The binder covered an acidic loop of its target, a bacterial 4a-hydroxytetrahydrobiopterin dehydratase, together with the helix that follows the loop and an adjoining patch near the N-terminus. The starting design was an antibody Fv, whose VH and VL residues are numbered here sequentially along each chain. All structures and changes in binding were computed, and none was measured.

Target sequence: MEPWQETKNGLVKVFKLRNFLKAIDFVNDVAKIAEAQKHHPDILLHSYNQVKITSITHEEGEITCKDYDLAKEIDLLLQK

Starting design: VH: EVKLLESGPGLVQPSQTLSLTCTVSGFSVSRKYMSWVRQPPGKGLEWIAAIWKDGDLYYNSALKSRLSINRDTSKSQVFLKMNSLQTEDTAIYFCTRMADSSSITYWGPGTMVTVSS VL: DIQMTQSPPSLSASLGDKVTITCQASQDIGSRLAWYQQKPGKAPRQLIRYASFASLGTPSRFSGSGSGRDFSFSISNVASEDIASYYCLQGYNLFTFGAGTKLEIK

Modelled complex:
């Protein structure tokens, strides 16, 4: 599993889930974290079981601590 | 493109006041966090002062009594003044920009200040 | 004030080695720790942000880890272009740099 990558468009990671339904479950779990933190990433489910998460702080136009905090919580979802 | 450029006097005598200017482009100084970092020759990095986007000022506690930071948004400039210079203040002075993640993301090339008789 | 203790002050490595530099904070700073590379005569360059996130353009052989008070920075497969001084920076309460580590290649 690749680490989060800083890009000009934000902090990015692709998660590969077991199947389509598990990918949907993951998307919903990410949505719960985003609502709790009041900070929302872009979420793209593609290629059957892959979820691409992109997070940037739009009001700053750059990656901030809000994005890193979100990324850490999302990673915890897969640690059971 | 984000650019930062320092300018200053080069050589200054002890007890005088240092005045440094950082001219920026590619962003507004009132929307970002700006700071100054210095490095004496052959020594490490030392953060010295910052101005937050909301105008709040912060100083290294060891130097605070001699420092003043401010900005002029219309000129895209950040300023540093340091009173009562001593030879130990000889250093390269860097203008920097920070993200609110509490780290320095952009550095100017630095300007050398020598404090000597 | 938060103090940062960086070790070692200098390192000598062979090409291809893995090297590790540490920083210890005087209090819990969460993950608000960054790592910088400074080549002679140049401004520092941020390599690692928020303890473990590689900044844009950072080669994959550079990595960071840790949280709380103990942090590590590693270079795998050291190359000649890695000759530089390395600094940690806490950004939890204002800013404090570690004293730096000079890396030399033998």
């Amino acid at each position: 599993m690749e680490p989060w990558q800083e890009t000009k468009n934000g902090l990015v990671k692709v998660f590969k889930l077991r199947n389509f339904l598990k990918a949907i479950d993951f998307v919903n779990d990410v949505a719960k974290i985003a609502e709790a933190q009041k900070h929302h990433p872009d979420i793209l489910l593609h290629s059957y079981n892959q979820v691409k998460i992109t997070s940037i702080t739009h009001e700053e136009g750059e990656i901030t601590c809000k994005d890193y905090d979100l990324a850490k919580e999302i990673d915890l979802l897969l640690q059971k | 493109e984000v650019k930062l450029l320092e300018s200053g006097p080069g050589l200054v005598q002890p007890s005088q006041t240092l005045s440094l200017t950082c001219t920026v482009s590619g962003f507004s100084v009132s929307r970002k966090y700006m700071s100054w970092v210095r490095q004496p020759p052959g020594k490490g990095l030392e953060w010295i002062a910052a101005i937050w986007k909301d105008g709040d000022l912060y100083y290294n506690s060891a130097l605070k009594s001699r420092l003043s930071i401010n900005r002029d948004t219309s000129k895209s400039q950040v300023f540093l003044k340091m009173n009562s210079l001593q030879t130990e203040d000889t250093a390269i002075y860097f203008c920097t920009r920070m993200a609110d993640s509490s780290s320095i993301t952009y550095w100017g090339p630095g300007t050398m200040v020598t404090v000597s008789s | 004030d938060i103090q940062m203790t960086q070790s070692p002050p200098s390192l000598s490595a062979s090409l291809g080695d893995k090297v590790t530099i540490t920083c210890q904070a005087s209090q819990d700073i969460g993950s608000r720790l960054a790592w910088y590379q400074q080549k002679p005569g140049k401004a520092p360059r941020q390599l690692i942000r928020y303890a473990s996130f590689a900044s844009l353009g950072t080669p994959s052989r550079f990595s960071g880890s840790g949280s709380g008070r103990d942090f590590s920075f590693s270079i795998s497969n050291v190359a000649s272009e890695d000759i530089a001084s390395y600094y940690c920076l806490q950004g939890y309460n204002l800013f404090t740099f570690g004293a730096g580590t000079k890396l030399e290649i033998k």

In the starting model, VH R31, K32, K53 and R97 engaged the target's E59, E60 and E62 through backbone hydrogen bonds and salt bridges, while the middle of CDR-H3 lay against T64, C65 and Y68. VL covered the helix from C65 to K72 and reached the target's W4 and L11. Each variant was built on the best design so far, termed the baseline, and compared with it.

## VL Y50G

For VL Y50G, the predicted effect on binding was favorable. The CDR-L2 tyrosine had rested against the target's C65, Y68 and K72 and hydrogen-bonded to D69, whereas glycine made only a backbone hydrogen bond to K72. Its neighbors gained contacts, however: VL R49 formed a salt bridge with the target's E6 and settled against I63, and VL L56 also met E6. Removing the ring may have let this stretch of VL seat itself better. The variant became the baseline.

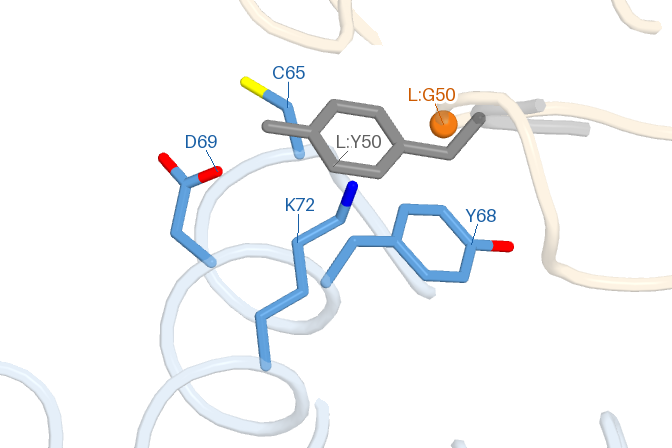
VL Y50G beside the target's C65, Y68, D69 and K72, with the old side chain in gray, the new one in orange and target residues in blue. Each close-up shows one of several predicted models, with close polar atoms joined by dashes; the text goes by what most predictions agree on, which may be fewer bonds.

## VH R97G and Y106F

With VH R97G and Y106F in place, the binder appeared in the model to bind far more weakly than the baseline. R97, in CDR-H3, had formed a salt bridge with the target's E62, and glycine kept no steady contact. Position 106 only grazed E62 as either residue, and the hydrogen bond from VL S31 to the target's K72 was lost. The missing charge pair was the likeliest cause, although the mutations were not separated.

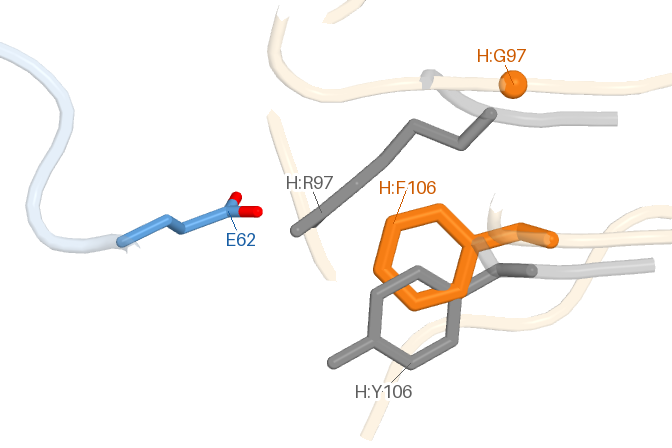
VH R97G and Y106F near the target's E62.

## VL F53M

Carrying VL F53M, the binder was predicted to underperform the baseline by a wide margin. The CDR-L2 phenylalanine had nestled among the target's W4, L11, Y68, A71 and K72, a largely hydrophobic group. The methionine variant could not be placed reliably on the target, so its contacts were unknown. A flexible chain may be a poor substitute for a flat ring at this site.

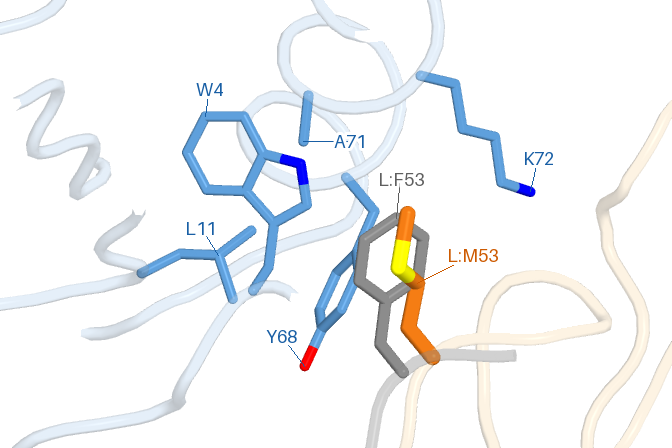
VL F53M with the target's W4, L11, Y68, A71 and K72.

## VL R49G

With VL R49G, computed binding came out weaker than for the baseline. This framework arginine had paired with the target's E6, hydrogen-bonded to Y68 and the backbone of I63, and lain against both of those residues. Glycine merely brushed Y68, and VH A99 also lost its contact with the target's E62. The arginine therefore seemed to tie separate parts of the target surface to the binder.

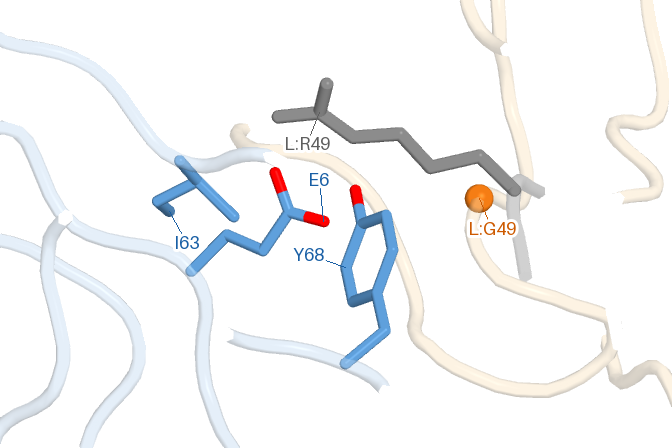
VL R49G with the target's E6, I63 and Y68.

## VH D100E and VL S55G

For VH D100E combined with VL S55G, the prediction was strongly unfavorable. In the baseline, D100 of CDR-H3 sat against the target's T64 and C65 and hydrogen-bonded to the backbone of C65, while S55 of CDR-L2 made only slight contact with E6. The variant gave no dependable bound structure. A longer acid might have spoiled the hydrogen bond, or glycine might have loosened CDR-L2, but neither could be singled out.

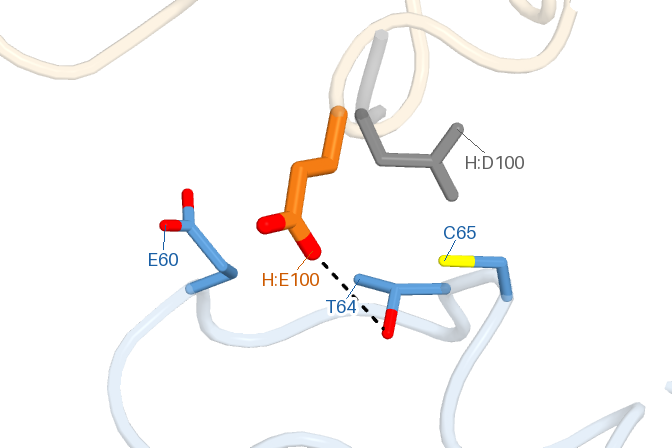
VH D100E near the target's E60, T64 and C65.

## VH D100Y

With VH D100Y alone, the modelled binder appeared to fall short of the baseline. Tyrosine spread across the target's E60, T64, C65 and K66 but gave up the hydrogen bond to the C65 backbone. VH S102 gained contact with C65 and VL S52 bonded to K72, while VH A99 left E62 and VL S31 lost its bond to K72. Broader coverage apparently did not make up for the short aspartate's polar fit.

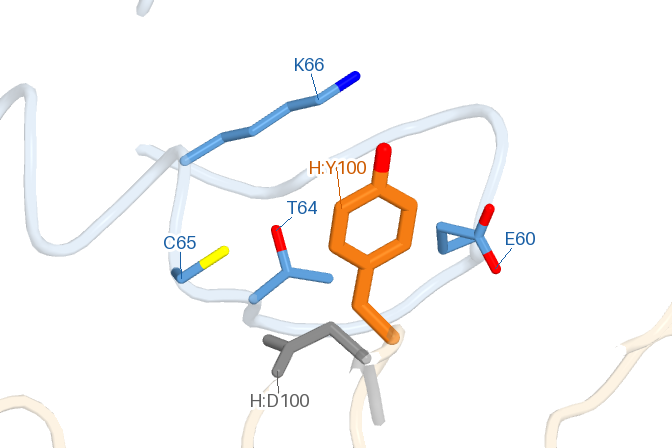
VH D100Y with the target's E60, T64, C65 and K66.

## VH D100G and VL L56A

Bearing VH D100G and VL L56A, the binder underperformed the baseline in the prediction. Glycine lost the aspartate's hold on the target's T64 and C65 and only skimmed E62 and T64. In CDR-L2, alanine kept the backbone hydrogen bond that L56 had made to the target's E6, but not the packing. VH S102 again met C65, and VH A99 again left E62. Either truncation could have accounted for the decline.

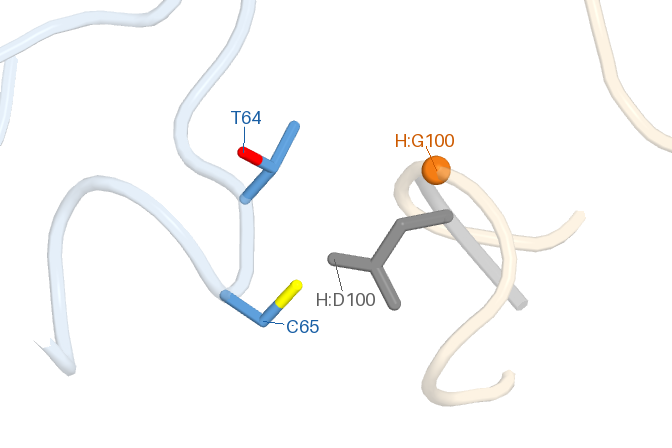
VH D100G beside the target's T64 and C65.

## VL F53W

With VL F53W, predicted binding came out far weaker than for the baseline. As with methionine, no trustworthy binding arrangement emerged to replace the phenylalanine's fit against the target's W4, L11 and helix. Tryptophan is aromatic but bulkier, so the two substitutions together suggested a site sensitive to both shape and size.

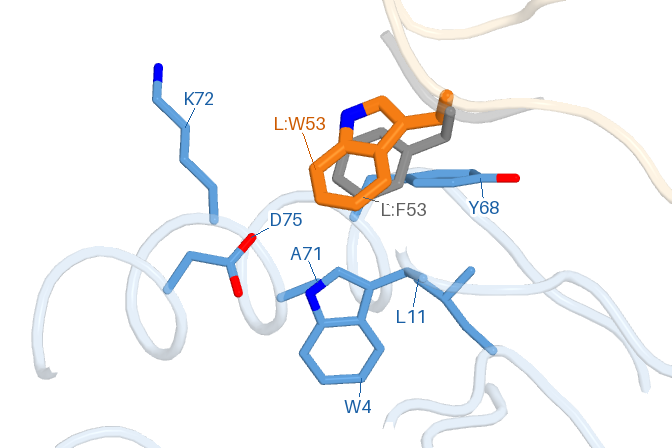
VL F53W with the target's W4, L11, Y68, A71, K72 and D75.

## VL G50A and S55G

For VL G50A together with S55G, the computed verdict was unfavorable. Alanine retained the backbone hydrogen bond to the target's K72 and added contact with Y68, while position 55 stayed at the fringe of E6. However, VL R49 no longer lay against I63, and VL L56 lost its backbone hydrogen bond to E6. Even a methyl group at position 50 may have displaced the loop, although S55G could equally have been responsible.

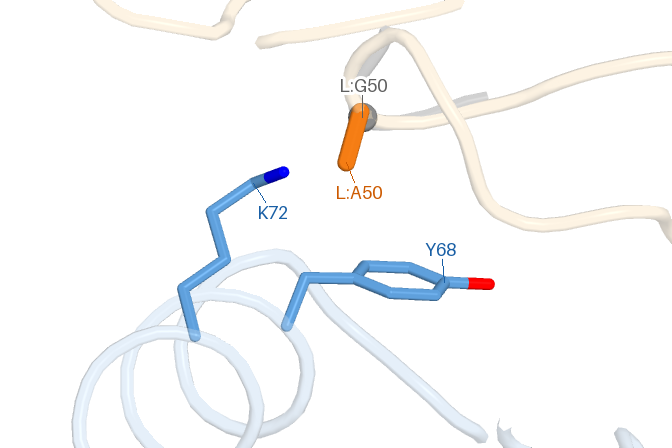
VL G50A beside the target's Y68 and K72.

## VL R49K

With VL R49K in place, the binder was expected to bind much more weakly than the baseline. Lysine preserved the salt bridge with the target's E6 and the contacts with Y68, but lost both the hydrogen bond and the packing at I63. Positive charge was thus insufficient, probably because arginine's broad guanidinium group can serve several partners at once. The contacts did not explain why lysine fared worse than glycine.

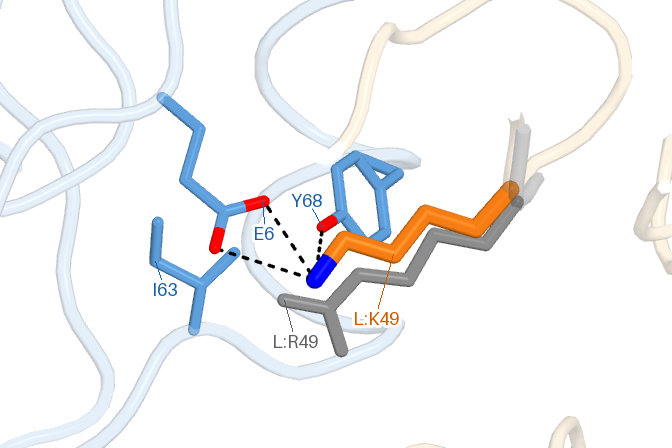
VL R49K with the target's E6, I63 and Y68.

## VH R97Y

Carrying VH R97Y, the binder was predicted to trail the baseline. Tyrosine lay against the target's E62 and hydrogen-bonded to it, replacing the salt bridge with a neutral interaction. VH K32 also lost its own salt bridge to E62 and its hydrogen bond to the E60 backbone. In line with the earlier glycine variant, this acidic loop seemed to prefer a positively charged partner.

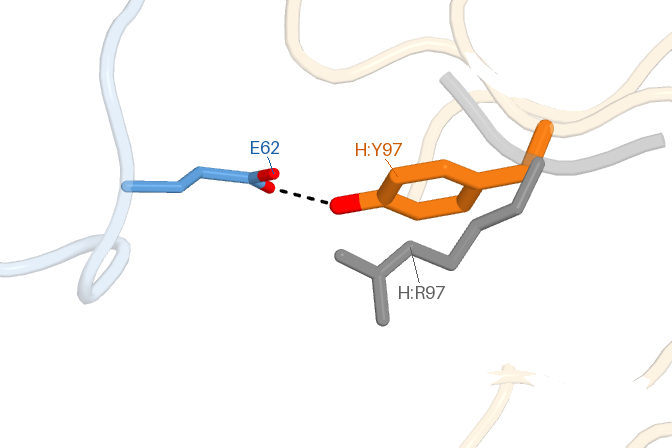
VH R97Y beside the target's E62.

## VL A54L

With VL A54L, computed binding came out about equal to the baseline. Both side chains at this CDR-L2 position had only marginal contact with the target's E6, so the added bulk found little to engage. The hydrogen bond from VL S31 to K72 disappeared without evident cost. The mutation was not retained.

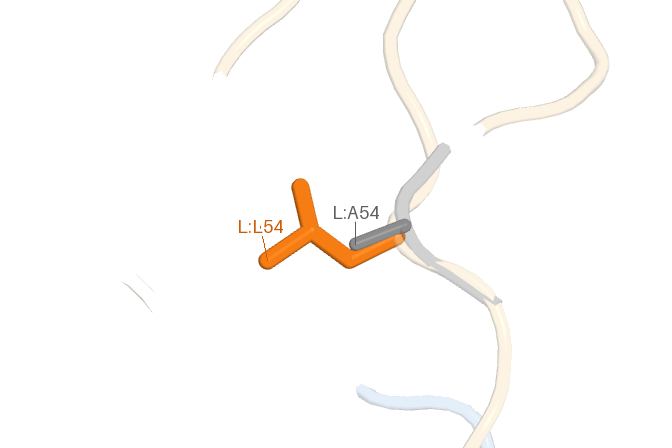
VL A54L, with no target residue close enough to be drawn.

## VL S31Q

For VL S31Q, the predicted effect was neutral. The CDR-L1 serine had both touched and hydrogen-bonded to the target's K72, whereas glutamine only touched it. VL F53 also lost contact with K72. These interactions with a flexible lysine probably contributed little, and the baseline was unchanged.

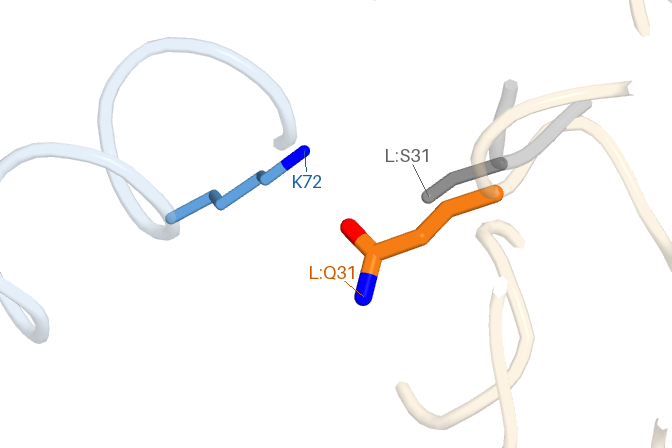
VL S31Q beside the target's K72.

## VH A99P

With VH A99P in place, the binder appeared in the model to outbind the baseline. Proline rested against the target's E62 just as alanine had, and the only other change was the loss of the VL S31 hydrogen bond to K72. The contacts did not explain the gain, but proline restricts the backbone and may have steadied CDR-H3 between R97 and D100. This variant became the baseline.

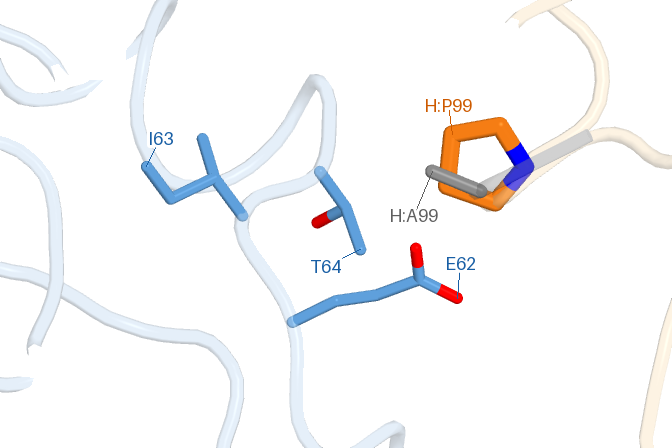
VH A99P near the target's E62, I63 and T64.

## VH M98A and VL S55R

With VH M98A and VL S55R added, the binder outperformed the baseline in predicted binding. Position 98 of CDR-H3 had no stable contact with the target before or after. At VL position 55, arginine turned a glancing approach to the target's E6 into a salt bridge, although VL L56 lost its backbone hydrogen bond to that residue. The new charge pair was a plausible explanation, but an indirect contribution from M98A could not be excluded. Both mutations entered the baseline.

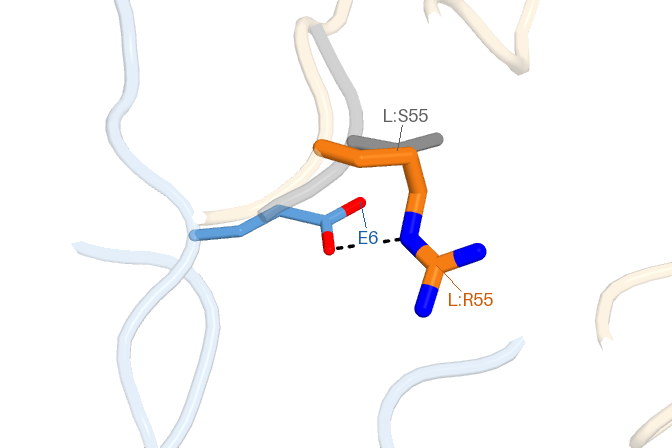
VL S55R beside the target's E6.

## VL S31T

With VL S31T, modelled binding came out about level with the baseline. The serine now rested against the target's K72 without a hydrogen bond, and threonine did the same. As with glutamine, the position appeared tolerant of another polar residue, and the mutation was not adopted.

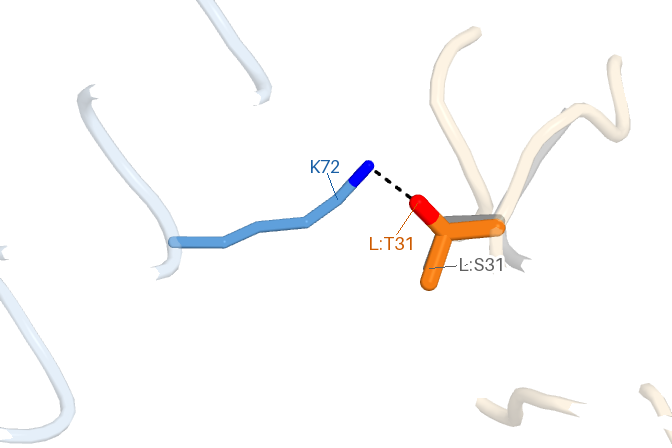
VL S31T beside the target's K72.

## The final design

The best design overall carried VL Y50G and S55R with VH M98A and A99P. It was predicted to bind far better than the starting design, and its interface was modelled with confidence.

Final design: VH: EVKLLESGPGLVQPSQTLSLTCTVSGFSVSRKYMSWVRQPPGKGLEWIAAIWKDGDLYYNSALKSRLSINRDTSKSQVFLKMNSLQTEDTAIYFCTRAPDSSSITYWGPGTMVTVSS VL: DIQMTQSPPSLSASLGDKVTITCQASQDIGSRLAWYQQKPGKAPRQLIRGASFARLGTPSRFSGSGSGRDFSFSISNVASEDIASYYCLQGYNLFTFGAGTKLEIK

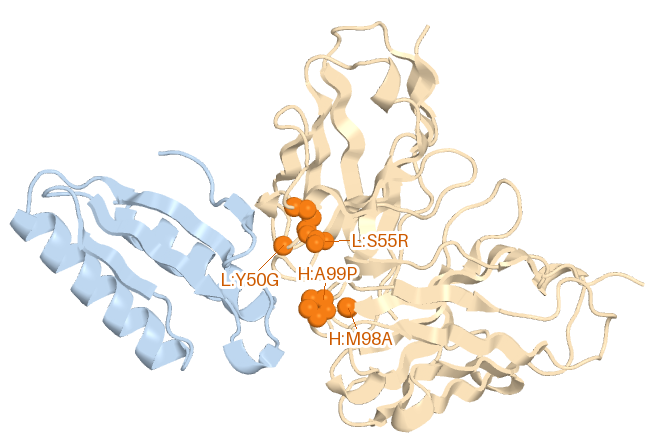
The whole final complex, with the target in pale blue, the binder in pale orange and the side chains that differ from the start as orange spheres.

## What the target asks of a binder

The predictions favored positive charge facing the target's acidic residues. VH R31, K32, K53 and R97 met E60 and E62, VL R32 met D69, and VL R49 and R55 converged on E6. Arginine was preferred at VH 97 and particularly at VL 49, where it also engaged I63 and Y68. The hydrophobic site around the target's W4, L11, Y68 and A71 favored phenylalanine at VL 53, and the T64 and C65 stretch favored a short aspartate at VH 100 that could bond to the backbone.

Around these anchors, the predictions favored glycine at VL 50 and proline at VH 99, while VL 31 and 54 tolerated the substitutions tried without gain. They argued against a bulky ring at VL 50, a more flexible or larger residue at VL 53, neutralizing VH 97, and treating lysine as equivalent to arginine at VL 49. Wider contact alone was a poor guide, since tyrosine covered more of the target at both VL 50 and VH 100, yet the smaller residue was predicted to bind better.